# Mutating a minibinder against an Alphaproteobacteria toxin

The target was a toxin from Alphaproteobacteria.

Target sequence: MDAFFGDFEWDSRKSEANLEKHGISFMDVLELFEAPYVTISSDRPTEVRWLAVGEVAGRVVAVVYTERSGRKRLISARMARSYEREAYYAHIGEAR

Starting binder: NELKKIFEEQYMPLIRAKIKVKKLVKANPGNEKLKEILEPIKEALEEIKEILEILMEIIKEMEQ

Modelled complex:
Amino acid sequence: MDAFFGDFEWDSRKSEANLEKHGISFMDVLELFEAPYVTISSDRPTEVRWLAVGEVAGRVVAVVYTERSGRKRLISARMARSYEREAYYAHIGEAR
Amino acid sequence: NELKKIFEEQYMPLIRAKIKVKKLVKANPGNEKLKEILEPIKEALEEIKEILEILMEIIKEMEQ
Repeated sequence: MDAFFGDFEWDSRKSEANLEKHGISFMDVLELFEAPYVTISSDRPTEVRWLAVGEVAGRVVAVVYTERSGRKRLISARMARSYEREAYYAHIGEAR
Repeated sequence: NELKKIFEEQYMPLIRAKIKVKKLVKANPGNEKLKEILEPIKEALEEIKEILEILMEIIKEMEQ
């Protein structure tokens, strides 16, 4: 079942699975987009995807999403890898 | 419809408030009153999130 909240949508079962696997629900992810974040292209051969890296509950999280009908469709969320955290900190100016 | 209203009128404004308060705490590291405000905001967010999740489960069950 699809969930629709403002400018966001997601499959509710994927959010439940993501919470169990990574400790992050897609509802938790929404705060990332309300603060500074960096976007990295995460394209697939048949699909344009984005990787947003930002802060969720004090942790740096990487969120995979695509754009669909003017909304961000959340696909997965996980703890950021080291190079993703570095890009995030550089973007928000914490390296300077 | 009620799910959407709770999200837009309760959850997201409180998220934005939390983010603003976190910025103020970072800018004022010795101000304990600012830090104290974060806990009520976090508690309210958890309660609202739980309500939204329960409502989503109820709707999912009703559609079976």

All structures and effects on binding were computational calls from a model's assessment of the interface; none was measured.

## The binder's first helix and its neighbours

Evaluated F7L with Q10E. This candidate was predicted to bind about as strongly as the starting design, which remained the incumbent, or best design so far. Binder F7 had rested against target F5, G6, M27 and L30, whereas the smaller leucine found no steady partner, and position 10 had none either way. The binder shifted, losing some contacts but bringing its K4 to target M1 and D2 and its E8 to target F4, which may have compensated.

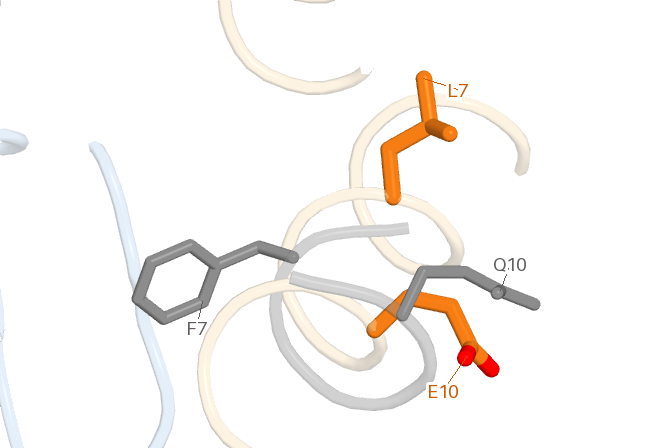
F7L and Q10E, with the old binder laid onto the new pose, old side chains gray and new ones orange; target residues, blue in close-ups, are too distant to be drawn here. The close-ups each come from a single predicted structure, whose polar contacts are dashed; the text goes by what most predictions agree on, which may be fewer bonds.

The E8G/K22R mutant was expected to bind less avidly than the incumbent. Binder E8 had only grazed target G6, while K22 had formed a salt bridge with target E31. The candidate could not be placed reliably, leaving no new contacts to inspect. Glycine may have loosened the first helix, but neither mutation was isolated.

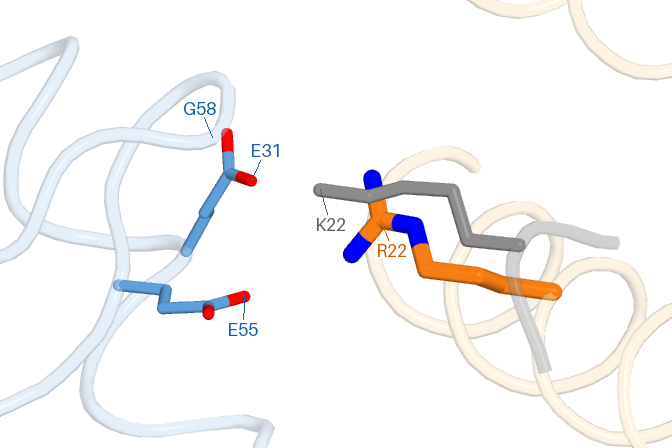
K22R with target E31, E55 and G58.

I19V with K49E made predicted binding weaker. Binder I19 had leaned on target E34 and A35, and K49 had lain against target M27 while pairing with D28. No dependable pose emerged. A glutamate facing that aspartate would plausibly turn attraction into repulsion, though the shorter valine could also have cost packing.

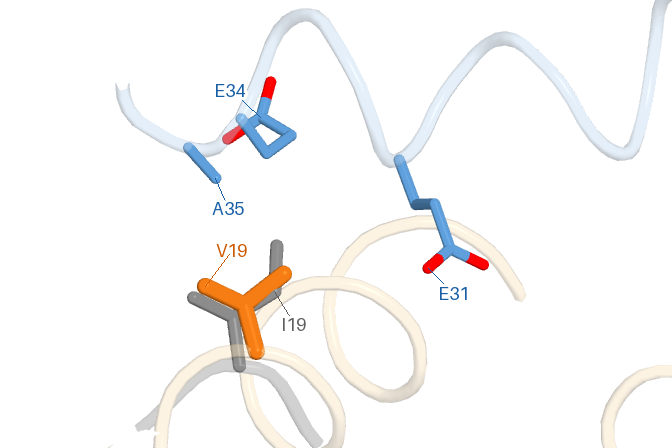
I19V with target E31, E34 and A35.

Evaluated F7Y, E8N, R16G and L52Q together. This candidate was predicted to bind more weakly than the incumbent, and its placement was uncertain. Binder F7 and L52 had both touched target M27, so two mutations brought polar groups to a nonpolar patch. R16G also removed the side chain that had paired with target E34. Any of these could have contributed.

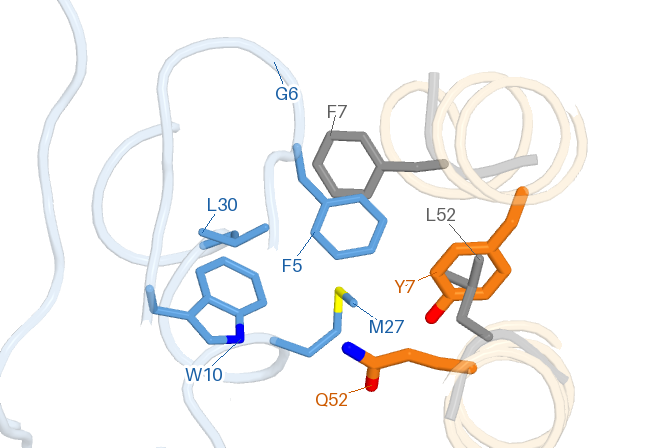
F7Y and L52Q, laid onto the earlier design's pose, with target F5, G6, W10, M27 and L30.

## The target's N-terminus and acidic helix

The E50K/K60H mutant was expected to bind far more avidly and became the incumbent. Binder position 50 had no steady target contact before or after. K60 had only brushed target M1, whereas histidine settled against it, and binder M56 now reached M1 too. A compact ring may have suited that methionine better than a flexible, charged lysine, although an indirect contribution from E50K could not be excluded.

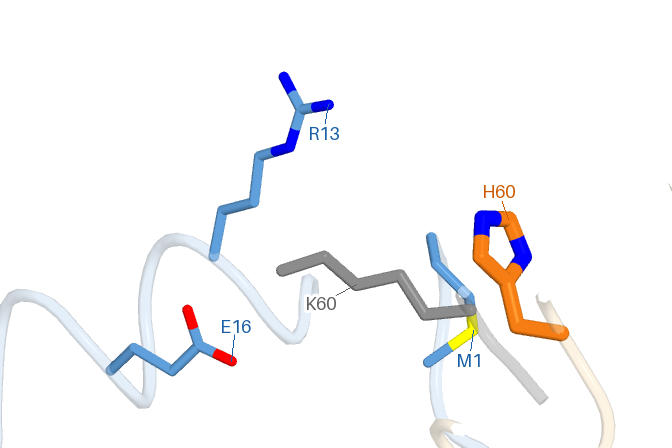
K60H with target M1, R13 and E16.

K18S with K22R made modelled binding stronger, and both were carried forward. Serine gave up the salt bridge from binder K18 to target E31. Binder K22, by then only skimming target E31 and G58, became an arginine lying against target A57. Binder Y11 gained a hydrogen bond to the backbone of target M27, and I19 reached target E31, while I15 left target E34. The new contacts apparently outweighed the losses. K22R had also been in the weaker E8G candidate, so its companion mutation or the background probably mattered.

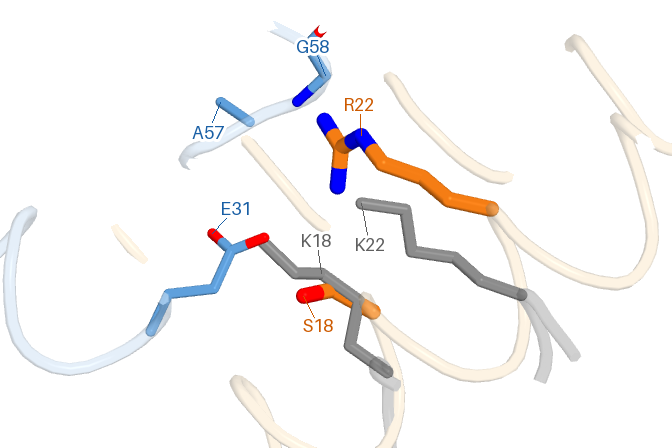
K22R and K18S with target E31, A57 and G58.

Evaluated E9K with H60R. This candidate was predicted to bind far more weakly than the incumbent. Binder position 9 made no steady target contact in either form, and R60 kept the contact with target M1 while adding a hydrogen bond to target S12. The contacts did not explain the loss.

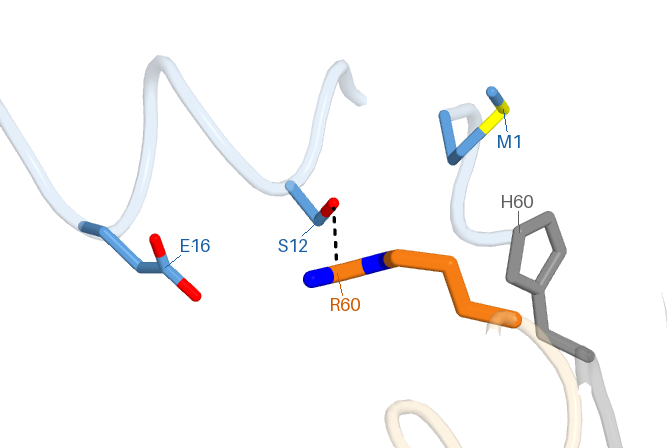
H60R with target M1, S12 and E16.

The K49Q/M56H mutant was expected to bind much less avidly than the incumbent and yielded no trustworthy pose. Glutamine lacked the charge with which binder K49 had engaged target D28. Binder M56 had spread across target M1, A3 and F5, a nonpolar surface probably less suited to a stiffer, more polar histidine. The two effects could not be separated.

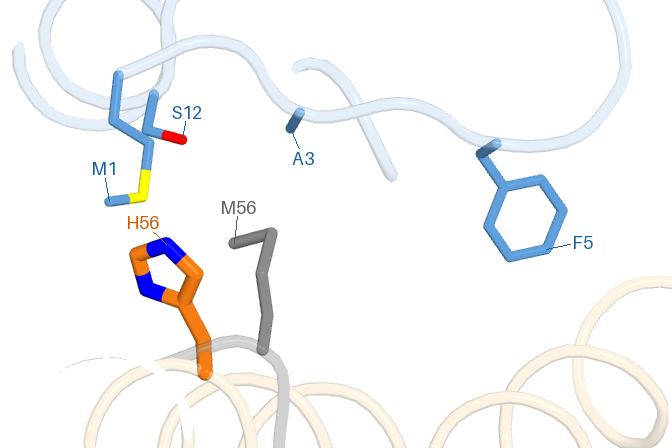
M56H with target M1, A3, F5 and S12.

Together, F7L, R16E, S18A and R22Y made predicted binding far weaker. The complex was too uncertain for new contacts to be read. Binder R16 had formed a salt bridge with target E34, so reversing its charge was a likely liability. The candidate also disturbed the binder's footing on target F5, M27 and L30 through position 7, and on target A57 through position 22.

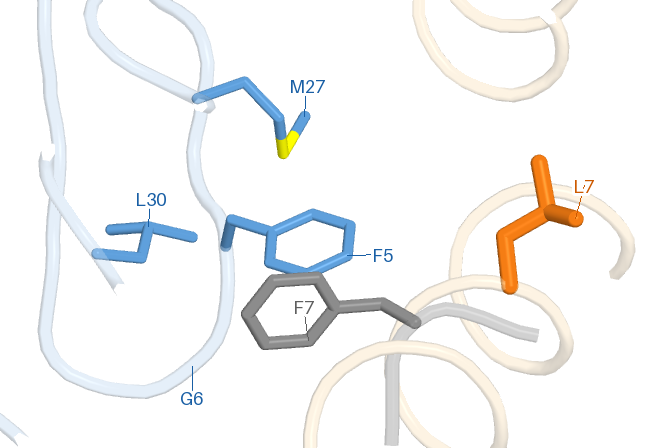
F7L with target F5, G6, M27 and L30.

## Around target D28, F5 and the A57 loop

Evaluated N1S with K49R. This candidate was predicted to bind about as strongly as the incumbent and was not kept. Binder position 1 had no steady partner either way. R49 preserved the contact with target M27 and the salt bridge to D28, and also reached target S25, while binder E46 no longer sat near the like-charged D28. Arginine appeared to do much the same job as lysine.

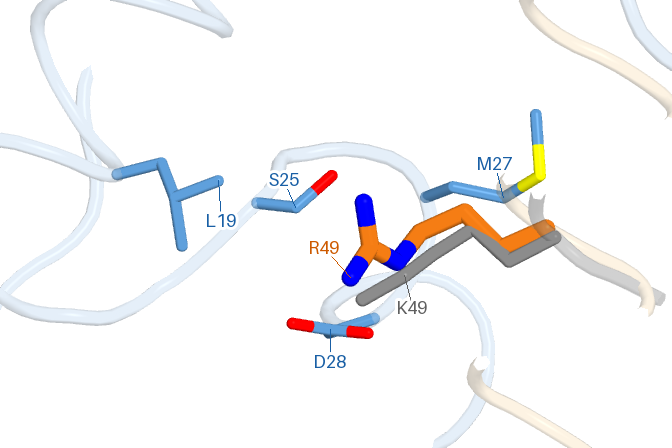
K49R with target L19, S25, M27 and D28.

The L3I/R22S mutant was expected to bind far less avidly than the incumbent. Isoleucine, branched closer to the backbone, scarcely reached target F5, where binder L3 had rested. Serine lost the contact that R22 had made with target A57. Binder M12 also left target L30 and M56 left target M1, although I15 regained target E34. Loosening both ends of the first helix may have unsettled the wider interface.

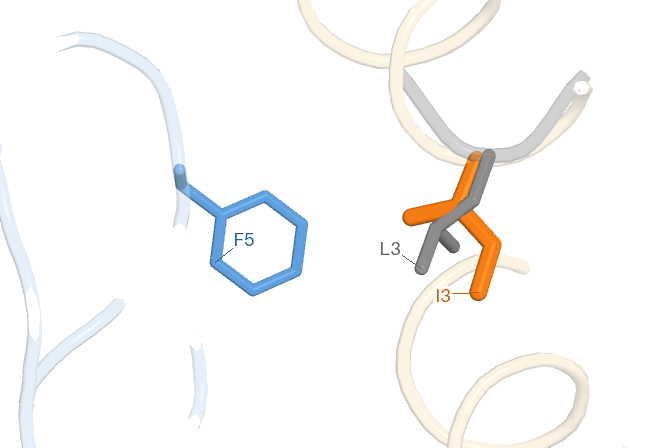
L3I with target F5.

K42E, L45K, K49R and I54T together made computed binding stronger, and this candidate became the incumbent. Two binder positions without steady contacts joined the interface: E42 lay against target A57, and K45 formed a salt bridge with target E31. R49 again engaged target S25, M27 and D28, while T54 stayed unengaged. Binder R22 also reached target G58, and E53 gained a hydrogen bond to target S25. Since K49R had changed little alongside N1S, the new contacts at 42 and 45 were a plausible, though unisolated, source of the gain.

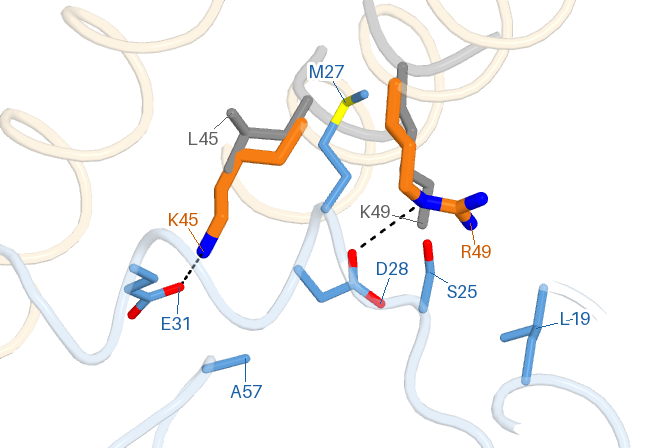
K49R and L45K with target L19, S25, M27, D28, E31 and A57.

## The nonpolar patch and its charged border

Evaluated L52F with E53D. This candidate was predicted to bind far more weakly than the incumbent. The larger F52 kept its contact with target M27 and extended to target F5, while the shorter D53 lost the hydrogen bond to target S25. Binder L3 and F7 came off target F5, and F7 off L30, as binder K4 and E8 met target F4 and F5, respectively. The added ring may have crowded the first helix out of its seat.

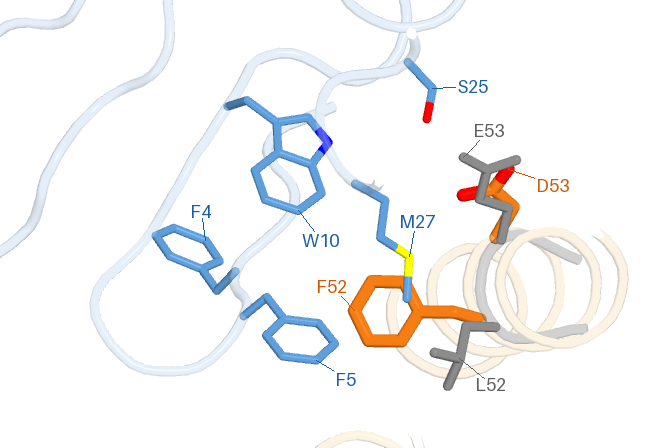
L52F and E53D with target F4, F5, W10, S25 and M27.

The R16K/M56Q mutant was expected to bind less avidly than the incumbent. Despite keeping the positive charge, binder K16 hardly reached target E34 and lost the salt bridge, suggesting that arginine's length and broad tip mattered. Q56 still touched target M1, A3 and F5, but offered them a polar amide. Binder E42 also came near the like-charged target E31.

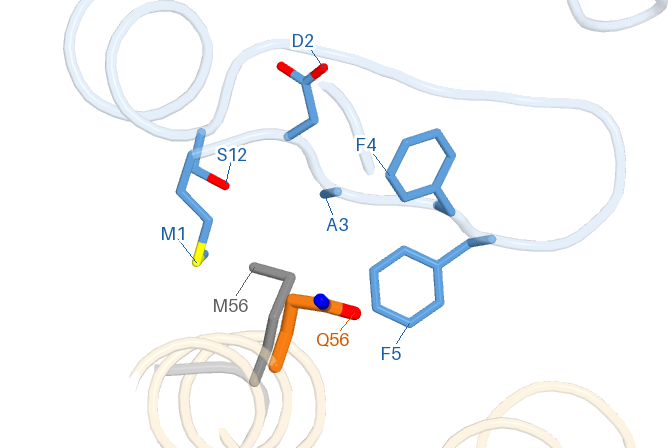
M56Q with target M1, D2, A3, F4, F5 and S12.

L3E, F7D, R16K and R49K in combination made predicted binding far weaker, with no credible placement on the target. Binder L3 and F7 had covered target F5, with F7 also on target L30. Burying carboxylates there would be costly, which seemed the likeliest cause, though R16K may have added to it. R49K only restored a lysine that had paired with target D28 before.

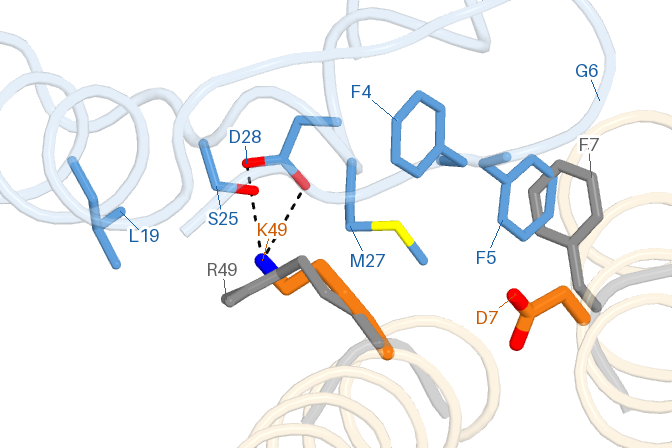
R49K and F7D with target F4, F5, G6, L19, S25, M27 and D28.

Evaluated F7L, P40G, A44S and K45L. This candidate was predicted to bind much more weakly than the incumbent. Binder L7 lost hold of target F5 and L30, and L45 gave up the salt bridge to target E31. Binder K4, E8 and Y11 found contacts around target F4 and F5, while L3, E42 and R49 each lost one. F7L had been tolerated in the first candidate, so it could not simply take the blame. Positions 40 and 44 had no steady target contacts but might have affected the second helix's shape.

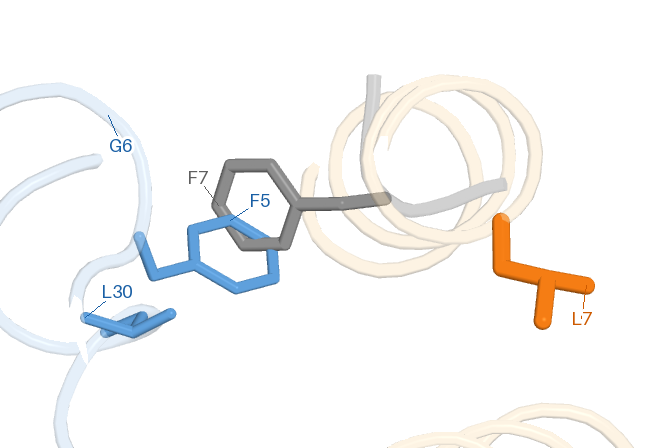
F7L with target F5, G6 and L30.

The I19L/R22H/E42V/R49M mutant was expected to bind far less avidly than the incumbent, and its pose remained unresolved. Binder I19 had touched target E31, E34 and A35, while R22 and E42 had met the target's A57 loop. Methionine at 49 could not replace the salt bridge to target D28, but with all these contacts at stake, no single cause could be assigned.

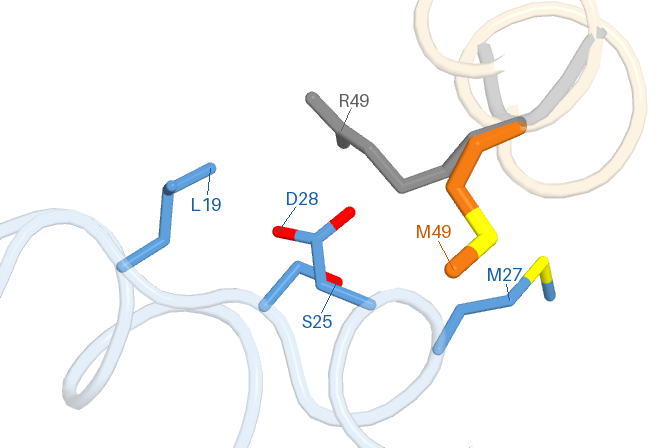
R49M, laid onto the earlier design's pose, with target L19, S25, M27 and D28.

## The whole interface

The best design carried K18S, K22R, K42E, L45K, K49R, E50K, I54T and K60H. It was predicted to bind far more strongly than the start, with a confidently modelled interface.

Final binder: NELKKIFEEQYMPLIRASIKVRKLVKANPGNEKLKEILEPIEEAKEEIRKILETLMEIIHEMEQ

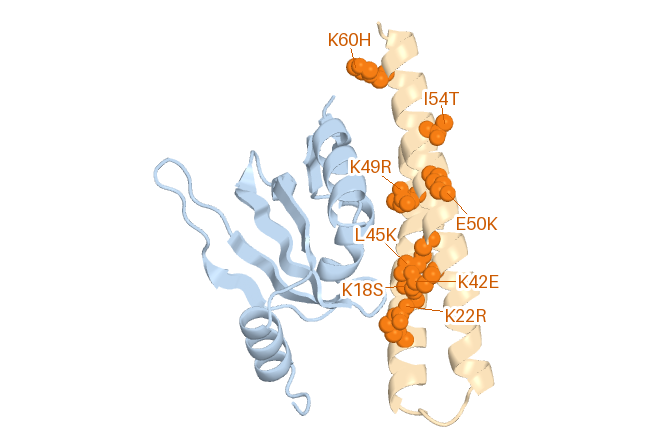
The final complex, with the target pale blue, the binder pale orange and side chains that differ from the start as orange spheres.

The predictions favored nonpolar cover for target M1, A3, F5, M27 and L30, supplied by binder L3, F7, M12, L52 and M56. Binder H60 added a ring against target M1, and Y11 both touched target M27 and hydrogen-bonded to its backbone.

Along the target's acidic surface, they favored positive side chains with enough reach: binder R16 for target E34, K45 for E31, and arginine or lysine at 49 for D28. Binder K26, never mutated, paired with target E55 and E94. Binder I15 and I19 lay along the acidic helix, R22 and E42 met the target's A57 loop, and a small serine sufficed at 18.

Because mutations always came in groups, the warnings were inferences. The predictions disfavored candidates with acids at binder positions 3 and 7, polar residues at 56, arginine at 60, or a bulky ring at 52 beside a shortened 53. They also went against every candidate that replaced binder R16 or R22, or removed the positive charge at 45 or 49.